# Changing an antibody Fv against a UPF0033 protein

The target is a UPF0033 domain-containing protein from an unclassified Arcobacter.

Target sequence (residues cited without a prefix): MNSNKPIILDVSELEAPYPLLKALEAIHELKNDETLTFIHRMSPCKLFEALEKNSLEYKVIKDEENYFEMKIYKVTK

Starting Fv (heavy chain H: and light chain L:, each numbered sequentially): VH: QVQLQQSGAELVKPGASVKLSCTPSGFTSNIFYIQWVKQRPEQGLEWIGRIILYNGKAKYDPKFQGKATITADTSSNTAYLQLSSLTSEDTAVYYCASTEEYDDGSYGFDYWGQGTTVTVSS VL: DIEMTQSPSSLGVSVGEKVTMSCKSSQNLPTYLGINDGVAWYQQKPGQSPKLLIYWVSNRYSGVPDRFTGTGSGTDFTLTISSVKAEDLAVYYCQQQYSMLLTFGAGTKLELK

Here is the predicted structure of the unmutated complex.
């Protein structure tokens, strides 16, 4: 039950480079059956690079003006 | 062509002030930050501070507090560095720098202006 | 403040030699998922503006030749040139951006013997 509970990271109030740093730290600490919900005020170009370099699975939930939401999984594809 | 265009060289007397400019051009993405860097003759690089263009908020290295004032004009997308109470220690090349995709992280300073030489003659 | 200490201050080399230069931070700079986003290296040739060479400790910026390699973690970072060319004669600076107060190392000057 708790292993499927989403972890929420909202970095919308942070300035670079802290959105990326906080996201990398949170993903590092994820367990294999956990998901991270990442929320920012804009699309996170450098985070996408990091996810791709590590072959991590993700799903963009919302990408709008001043609001971005993505789920990140500790499962590789 | 993508560039940070800086204002021309300055020859000034001790005790005066000078205001340098930096204008991004040719970028397809937003430039959110302009960084200012000092380099004295035959010396290394010193970070002075940066400004966030869309809200005008600046942050400084403490050693430049009172010496440097960084401002921006959001309508022209131009950043300014004002140096006050000039001395021979202020003789340097002053660079502006930035990054095109400054959204969540930073690669570092991937774009640099050509530099503005300030010479303080006594 | 995070200080970045570079060594040596200058280094004489011949074309074709392998060169290694050091940058040490006064604090640990963390690495997550194999990424340390707090360290960059710059090249500055005489009379020119600095140019970004390496980002995130080990990633070559666009257009940078593969003879340039960045490595490191924690407090110890290195830049290596596998086979020096004449056009590599420059001063090399490391920089941390982990702290809001950005700092550069003092530079390593690469010159011909």
């Amino acid at each position: 039950m708790n292993s499927n509970k989403p972890i929420i990271l909202d970095v919308s109030e942070l300035e670079a480079p802290y959105p990326l740093l906080k996201a990398l730290e949170a993903i590092h600490e994820l367990k294999n059956d956990e998901t991270l919900t990442f929320i920012h005020r804009m699309s996170p170009c450098k985070l996408f690079e990091a996810l791709e370099k590590n072959s991590l699975e993700y799903k963009v939930i919302k990408d709008e003006e001043n609001y971005f939401e993505m789920k990140i999984y500790k499962v590789t594809k | 062509q993508v560039q940070l265009q800086q204002s021309g060289a300055e020859l000034v007397k001790p005790g005066a002030s000078v205001k340098l400019s930096c204008t991004p051009s040719g970028f397809t993405s937003n430039i959110f930050y302009i960084q200012w860097v000092k380099q004295r003759p035959e010396q290394g690089l010193e970070w002075i501070g940066r400004i966030i263009l869309y809200n005008g908020k600046a942050k400084y290295d403490p050693k430049f507090q009172g010496k440097a004032t960084i401002t921006a004009d959001t309508s022209s997308n131009t950043a300014y560095l004002q140096l006050s109470s000039l001395t021979s220690e202020d003789t340097a090349v002053y660079y502006c720098a930035s990054t095109e995709e400054y959204d969540d992280g930073s690669y570092g300073f991937d774009y640099w202006g050509q530099g503005t030489t300030v010479t303080v003659s006594s | 403040d995070i200080e970045m200490t570079q060594s040596p201050s200058s280094l004489g080399v011949s074309v074709g030699e392998k060169v290694t230069m050091s940058c040490k931070s006064s604090q640990n700079l963390p690495t997550y998922l194999g990424i340390n986003d707090g360290v960059a290296w710059y090249q500055q040739k005489p009379g020119q503006s600095p140019k970004l060479l390496i980002y995130w400790v080990s990633n070559r910026y666009s257009g940078v030749p593969d003879r340039f390699t960045g490595t490191g973690s924690g407090t110890d970072f290195t830049l290596t040139i596998s086979s020096v060319k004449a056009e590599d004669l420059a001063v090399y600076y490391c920089q941390q951006q982990y702290s809001m107060l950005l700092t550069f190392g003092a530079g390593t000057k690469l010159e011909l013997k």

All structures and binding effects described here are predicted by computation, and none has been measured.

## Round 1

What is the effect of tyrosine in place of H:Asp104?

Predicted binding is greatly reduced, and the starting design remains the parent. The aspartate, in CDR-H3, hydrogen-bonds to the backbone of Leu20, Cys45, Lys46 and Leu47. The last three begin a helix, where exposed amides suit a small, negative side chain. Tyrosine probably cannot fill that role, although the variant cannot be placed reliably on the target.

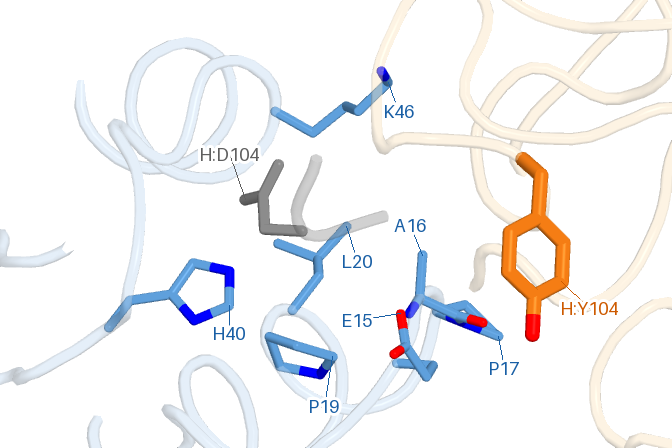
Tyrosine (new side chain, orange) in place of H:Asp104 (old, gray), overlaid on the parent's pose, with target residues Glu15, Ala16, Pro17, Pro19, Leu20, His40 and Lys46 in blue. Here and below, any dashes link polar atoms that lie close in one sampled model; a bond that most other predictions lack is treated as absent in the text.

## Round 2

What happens with lysine in place of H:Gly105 and valine in place of L:Tyr32?

The variant is predicted to bind far more weakly and is dropped. The glycine lies close to Ala16, Pro17, Leu20 and Lys46, while the CDR-L1 tyrosine covers Leu24, Glu25 and His28 along a helix. Lysine may crowd the first site and valine may underfill the second, but there is no dependable model of the new complex.

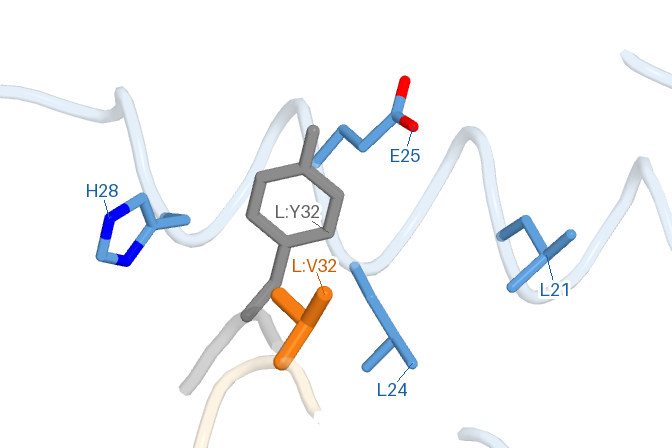
Valine in place of L:Tyr32, beside Leu21, Leu24, Glu25 and His28.

## Round 3

How does the Fv fare with leucine in place of H:Tyr33 and lysine in place of H:Tyr107?

Predicted binding is essentially unchanged, so the parent stays. Leucine rests against Glu15 without the tyrosine's hydrogen bond, and lysine gives up the contacts with Lys46 and Glu49. The Fv shifts, losing some other contacts but forming salt bridges from H:Lys57 to Glu13 and from H:Glu101 to Arg41, which may compensate.

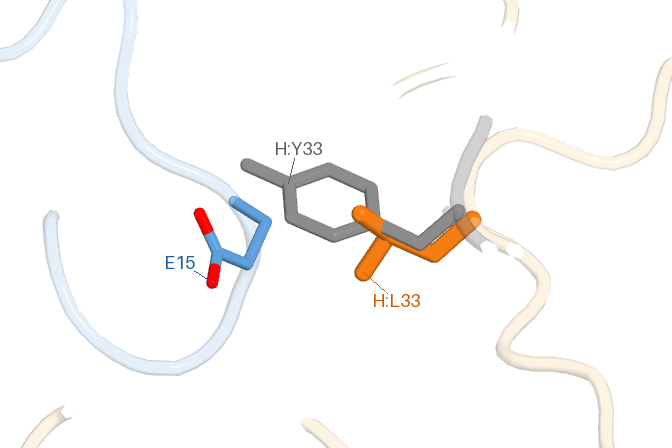
Leucine in place of H:Tyr33 near Glu15, with the parent overlaid on the new pose.

## Round 4

What follows from phenylalanine in place of H:Tyr107 and tyrosine in place of L:Asn59?

The predicted effect is about neutral, and neither change is kept. Phenylalanine still lies against Lys46 but has no hydroxyl to offer Glu49. The new CDR-L2 tyrosine leans on Lys53, which asparagine only grazed. Together with round 3, this suggests that the hydrogen bond from H:Tyr107 to Glu49 is dispensable.

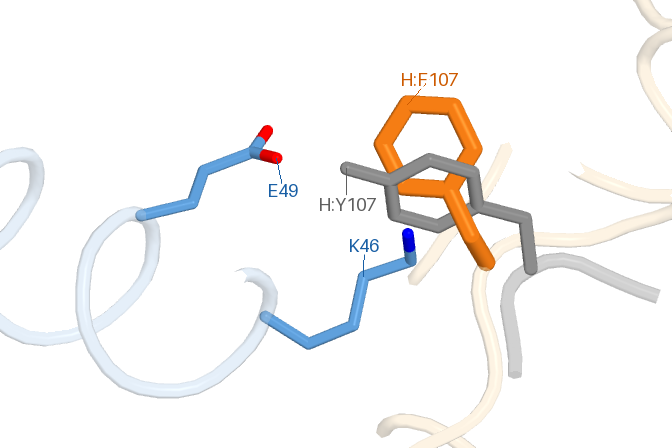
Phenylalanine in place of H:Tyr107, with Lys46 and Glu49.

## Round 5

What comes of tyrosine in place of H:Phe32 and asparagine in place of H:Tyr33?

The pair is predicted to strengthen binding, and this design becomes the parent. Neither new CDR-H1 residue holds a lasting contact with the target. The hydrogen bond from H:Tyr33 to Glu15 disappears, and H:Tyr102 now packs against that glutamate and hydrogen-bonds to it. The benefit may therefore be indirect, and it cannot be assigned to either change alone.

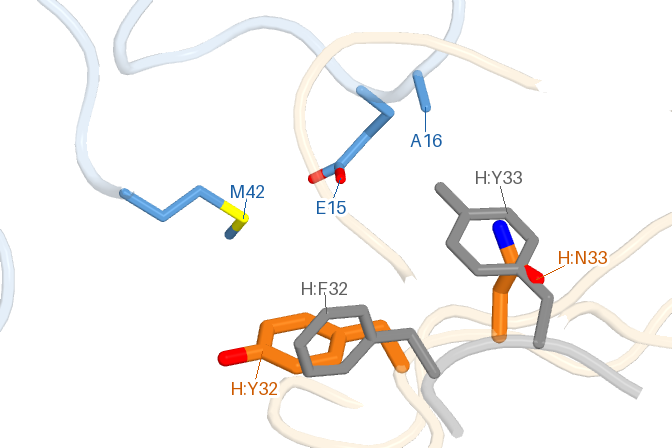
Tyrosine in place of H:Phe32 and asparagine in place of H:Tyr33, with Glu15, Ala16 and Met42.

## Round 6

How does the complex respond to arginine in place of H:Tyr102 and phenylalanine in place of L:Tyr98?

These changes are predicted to destabilize it and are discarded. H:Tyr102 lies across Glu15, Ala16 and Met42, hydrogen-bonding to the first two, whereas arginine only brushes Met42. In CDR-L3, phenylalanine loses the backbone hydrogen bond to Tyr18 and most of the packing against Leu21. Looser contact at either site could account for the result.

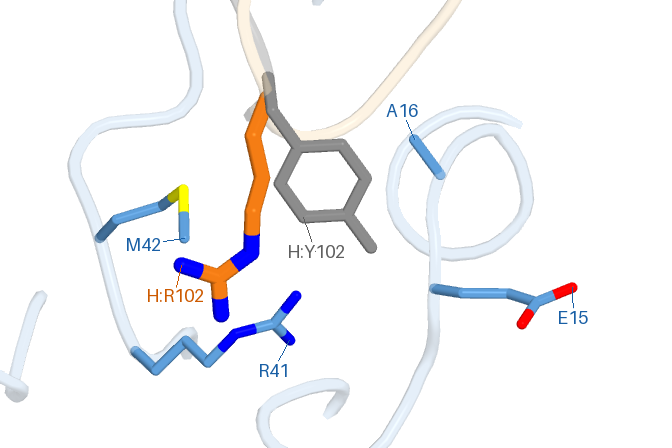
Arginine in place of H:Tyr102, with Glu15, Ala16, Arg41 and Met42.

## Round 7

What do tyrosines in place of H:Ser106 and L:Ile35 do?

They are predicted to weaken binding severely, so the parent stands. The serine sits at the edge of Pro17 and Lys46, and the isoleucine fits against Leu24 and Ala50. A large ring may overfill either space, though the variant's position on the target is too uncertain to tell.

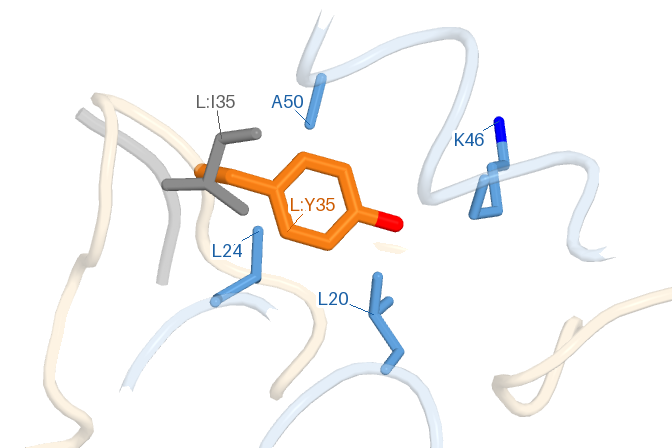
Tyrosine in place of L:Ile35, with Leu20, Leu24, Lys46 and Ala50.

## Round 8

What results from leucine in place of H:Tyr102 and valine in place of L:Met100?

Predicted binding is reduced, and the pair is set aside. Leucine keeps the contact with Met42 but loses the packing and hydrogen bonds at Glu15 and Ala16. Valine still touches Tyr18, without the backbone hydrogen bond to it. As in round 6, this parent may depend on the ring and hydroxyl of H:Tyr102, but the second change clouds that reading.

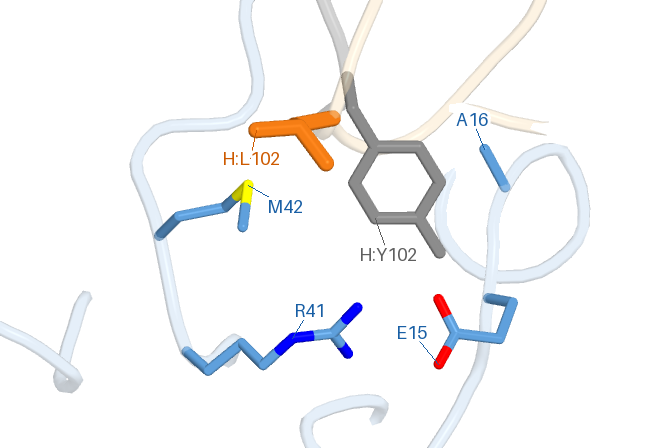
Leucine in place of H:Tyr102, with Glu15, Ala16, Arg41 and Met42.

## Round 9

What happens with tryptophan in place of H:Tyr32 and phenylalanine in place of L:Tyr32?

This design is predicted to bind more weakly and is not kept. Tryptophan reaches Met42, where the tyrosine had no stable contact, and Glu15 trades its hydrogen bond with H:Tyr102 for a salt bridge with H:Arg50. Phenylalanine still covers Leu24, Glu25 and His28, but loses Leu21 and the hydrogen bond to Glu25. The losses apparently outweigh the gains.

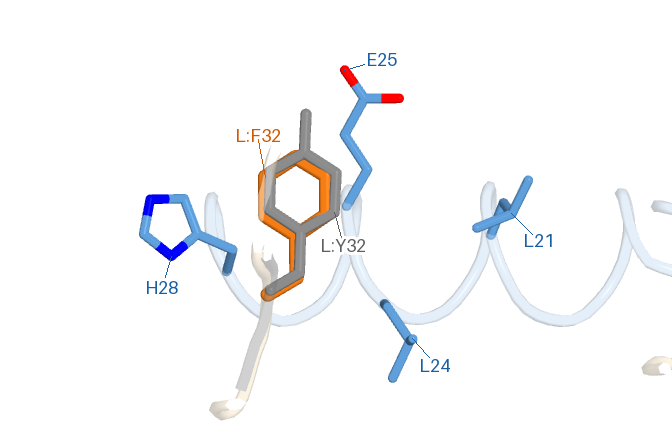
Phenylalanine in place of L:Tyr32, with Leu21, Leu24, Glu25 and His28.

## Round 10

What is the effect of phenylalanine in place of L:Gln97?

The variant is predicted to bind more tightly and becomes the parent. Like glutamine, phenylalanine lies against Pro17, and its backbone adds a hydrogen bond to Tyr18. Aromatic rings pair well with proline, which may favor this arrangement. The Fv also moves: H:Tyr102 leaves Glu15 and Ala16, H:Glu101 meets Ala16, and salt bridges join H:Arg50 to Glu15 and H:Lys57 to Glu13.

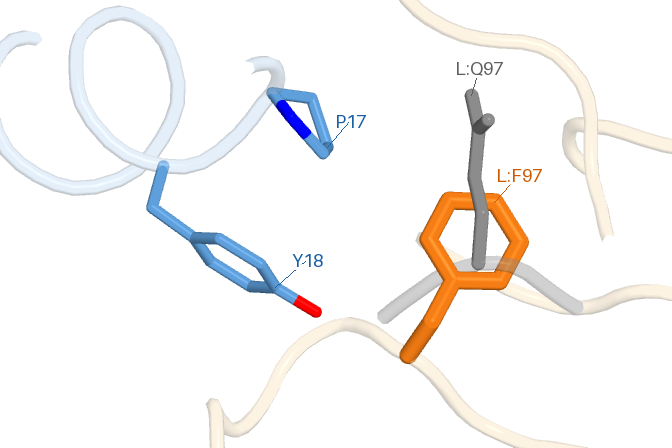
Phenylalanine in place of L:Gln97, with Pro17 and Tyr18.

## Round 11

How does the Fv fare with proline in place of H:Asp103 and phenylalanine in place of L:Ile35?

The predicted effect is strongly negative, so both are dropped. Proline forfeits the salt bridge to Lys46 and the packing against Cys45, and neighboring H:Asp104 loses contacts with Pro44 and Lys46. Phenylalanine keeps Leu24 and Ala50 and adds Leu20. A disturbed CDR-H3 is a plausible cause, but a ring replacing L:Ile35 may also contribute, as it may in round 7.

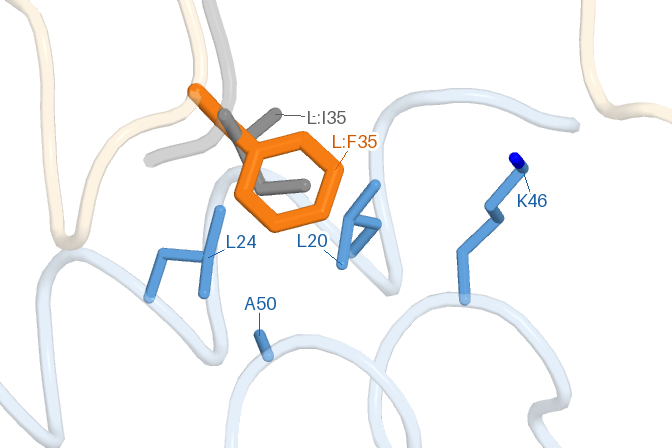
Phenylalanine in place of L:Ile35, with Leu20, Leu24, Lys46 and Ala50.

## Round 12

What do phenylalanines in place of L:Tyr32 and L:Leu102 do?

They are predicted to destabilize the complex substantially, and the parent is retained. L:Phe32 touches Leu24, Glu25 and His28 just as the tyrosine does, while L:Phe102 loses a marginal contact with Tyr18. These local differences do little to explain so large an effect. The Fv does shift, gaining contacts at Leu20 and Lys46 but separating H:Lys57 from Glu13, H:Glu101 from Ala16 and L:Trp56 from Pro17.

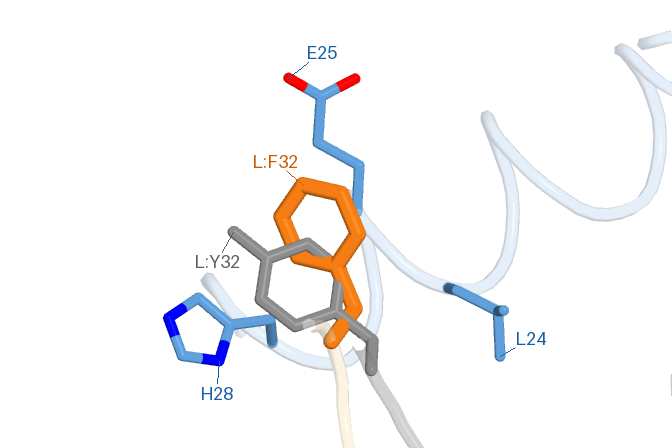
Phenylalanine in place of L:Tyr32, with Leu24, Glu25 and His28.

## Round 13

What follows from lysine in place of H:Ser106?

The change is predicted to weaken binding, so serine stays. In this parent the serine nestles against Ala16, whereas lysine finds no lasting partner. H:Glu101 also leaves Ala16, although H:Tyr107 moves onto it. A long, charged side chain seems poorly suited to this small nonpolar surface.

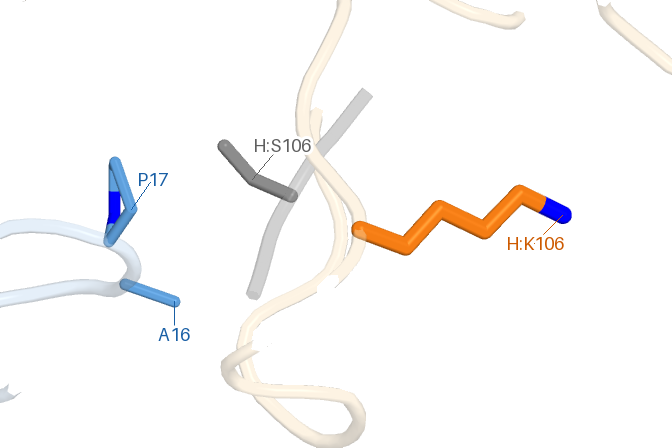
Lysine in place of H:Ser106, with Ala16 and Pro17.

## Round 14

What comes of isoleucine in place of L:Leu33 and tyrosine in place of L:Phe97?

Predicted binding is reduced, and neither is carried forward. Leucine reaches into a largely hydrophobic patch of Leu24, Ile27, Ala50, Asn54 and Leu56. Isoleucine keeps Leu24 and Asn54, including the backbone hydrogen bond to the latter, but loses the rest, perhaps because it branches nearer the backbone. Tyrosine preserves the contacts with Pro17 and Tyr18, so isoleucine is the likelier cause, though it is not tested alone.

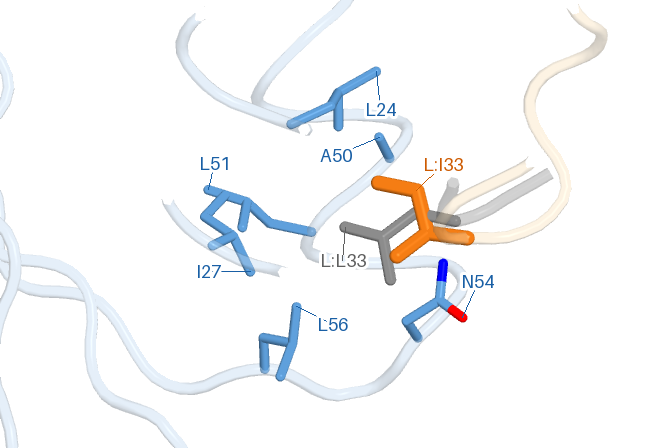
Isoleucine in place of L:Leu33, with Leu24, Ile27, Ala50, Leu51, Asn54 and Leu56.

## Round 15

What results from tryptophan in place of H:Tyr54 and asparagine in place of H:Asp104?

The predicted effect is negative, leaving the parent as it is. Tryptophan packs against Arg41, which the CDR-H2 tyrosine only skims. Asparagine, however, loses Pro44 and the hydrogen bonds to the Lys46 and Leu47 backbone, keeping just a faint touch on Lys46. Since it matches aspartate in size, this suggests that the site needs the negative charge.

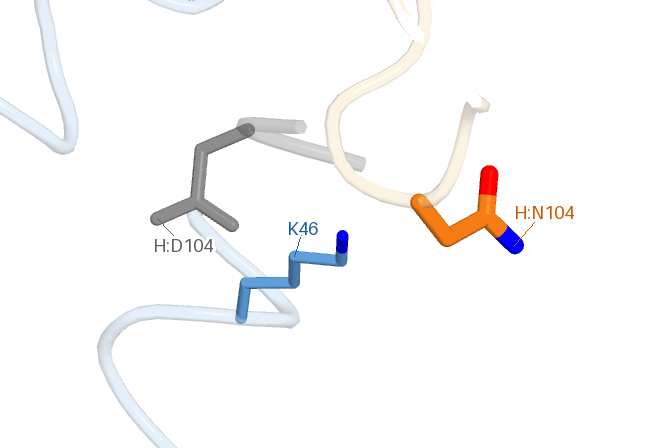
Asparagine in place of H:Asp104 near Lys46, with the parent overlaid on the new pose.

## Round 16

How does the complex respond to valine in place of H:Thr99 and serine in place of L:Asp37?

The pair is predicted to stabilize it, and this design becomes the parent. Neither position touches the target consistently in the previous parent or in the variant, so contacts do not explain the gain. An effect on the shape of the binding loops is possible, from either change or both.

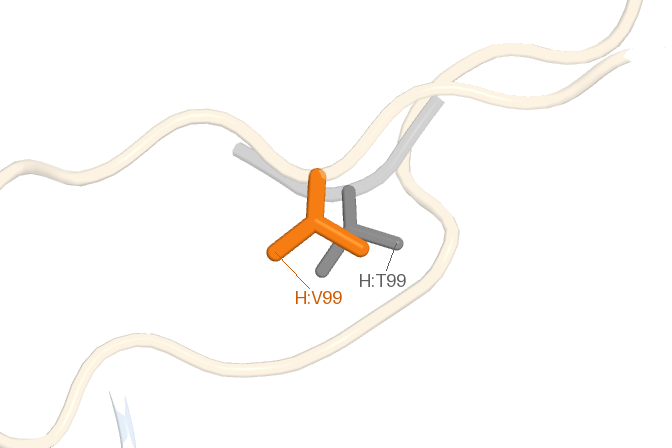
Valine in place of H:Thr99, with no target residue near enough to be drawn.

## Round 17

What happens with tryptophan in place of H:Asp104 and threonine in place of L:Tyr32?

The variant is predicted to bind much more weakly and is discarded. Tryptophan merely grazes Cys45, losing the aspartate's hydrogen bonds to the Cys45, Lys46 and Leu47 backbone, and H:Asp103 comes away from Lys46. Threonine reaches Leu24 but no longer Glu25 or His28. Too much bulk at the first site and too little at the second may both contribute.

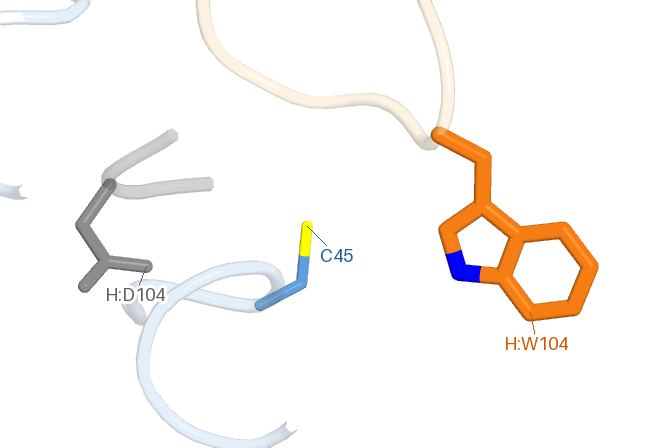
Tryptophan in place of H:Asp104 near Cys45, with the parent overlaid on the new pose.

## The resulting design

The best design combines H:Tyr32 and H:Asn33 from round 5, L:Phe97 from round 10, and H:Val99 and L:Ser37 from round 16. It is predicted to bind far more tightly than the starting Fv, and its interface is modelled with confidence.

Its sequence: VH: QVQLQQSGAELVKPGASVKLSCTPSGFTSNIYNIQWVKQRPEQGLEWIGRIILYNGKAKYDPKFQGKATITADTSSNTAYLQLSSLTSEDTAVYYCASVEEYDDGSYGFDYWGQGTTVTVSS VL: DIEMTQSPSSLGVSVGEKVTMSCKSSQNLPTYLGINSGVAWYQQKPGQSPKLLIYWVSNRYSGVPDRFTGTGSGTDFTLTISSVKAEDLAVYYCQQFYSMLLTFGAGTKLELK

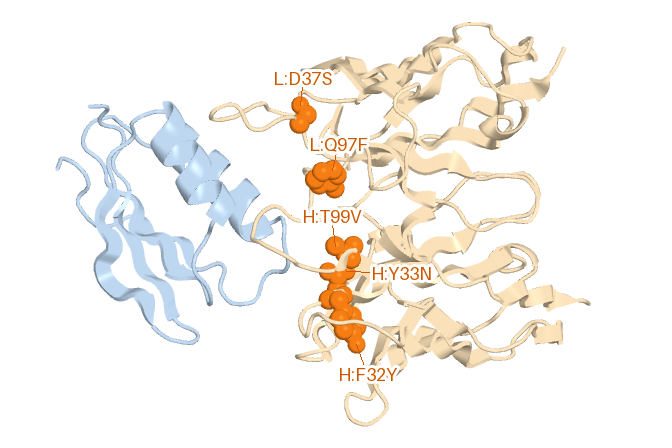
The whole final complex, with the target in pale blue, the Fv in pale orange and the side chains that differ from the start as orange spheres.

## What this target wants from a binder

The predictions favor H:Asp104 as a small, negative anchor against the backbone of Cys45, Lys46 and Leu47, with H:Asp103 beside it on Lys46. On the helical face around Leu24, they favor a broad ring at L:Tyr32 and closely fitting aliphatic side chains at L:Leu33 and L:Ile35.

Around Pro17 and Tyr18, the preference is for aromatic and nonpolar packing by L:Phe97, alongside L:Trp56, H:Tyr107 and L:Met100. Complementary charges complete the modelled interface, pairing H:Arg50 with Glu15, H:Lys57 with Glu13 and H:Glu101 with Arg41.

The predictions argue most directly against a bulky ring in place of H:Asp104 and lysine in place of H:Ser106. Paired changes also caution against neutralizing H:Asp104, putting proline at H:Asp103, enlarging H:Gly105, adding rings at L:Ile35 or L:Leu102, and replacing L:Tyr32 or L:Leu33. Overall, they favor preserving these anchors while exploring nearby loop positions, including those that do not touch the target.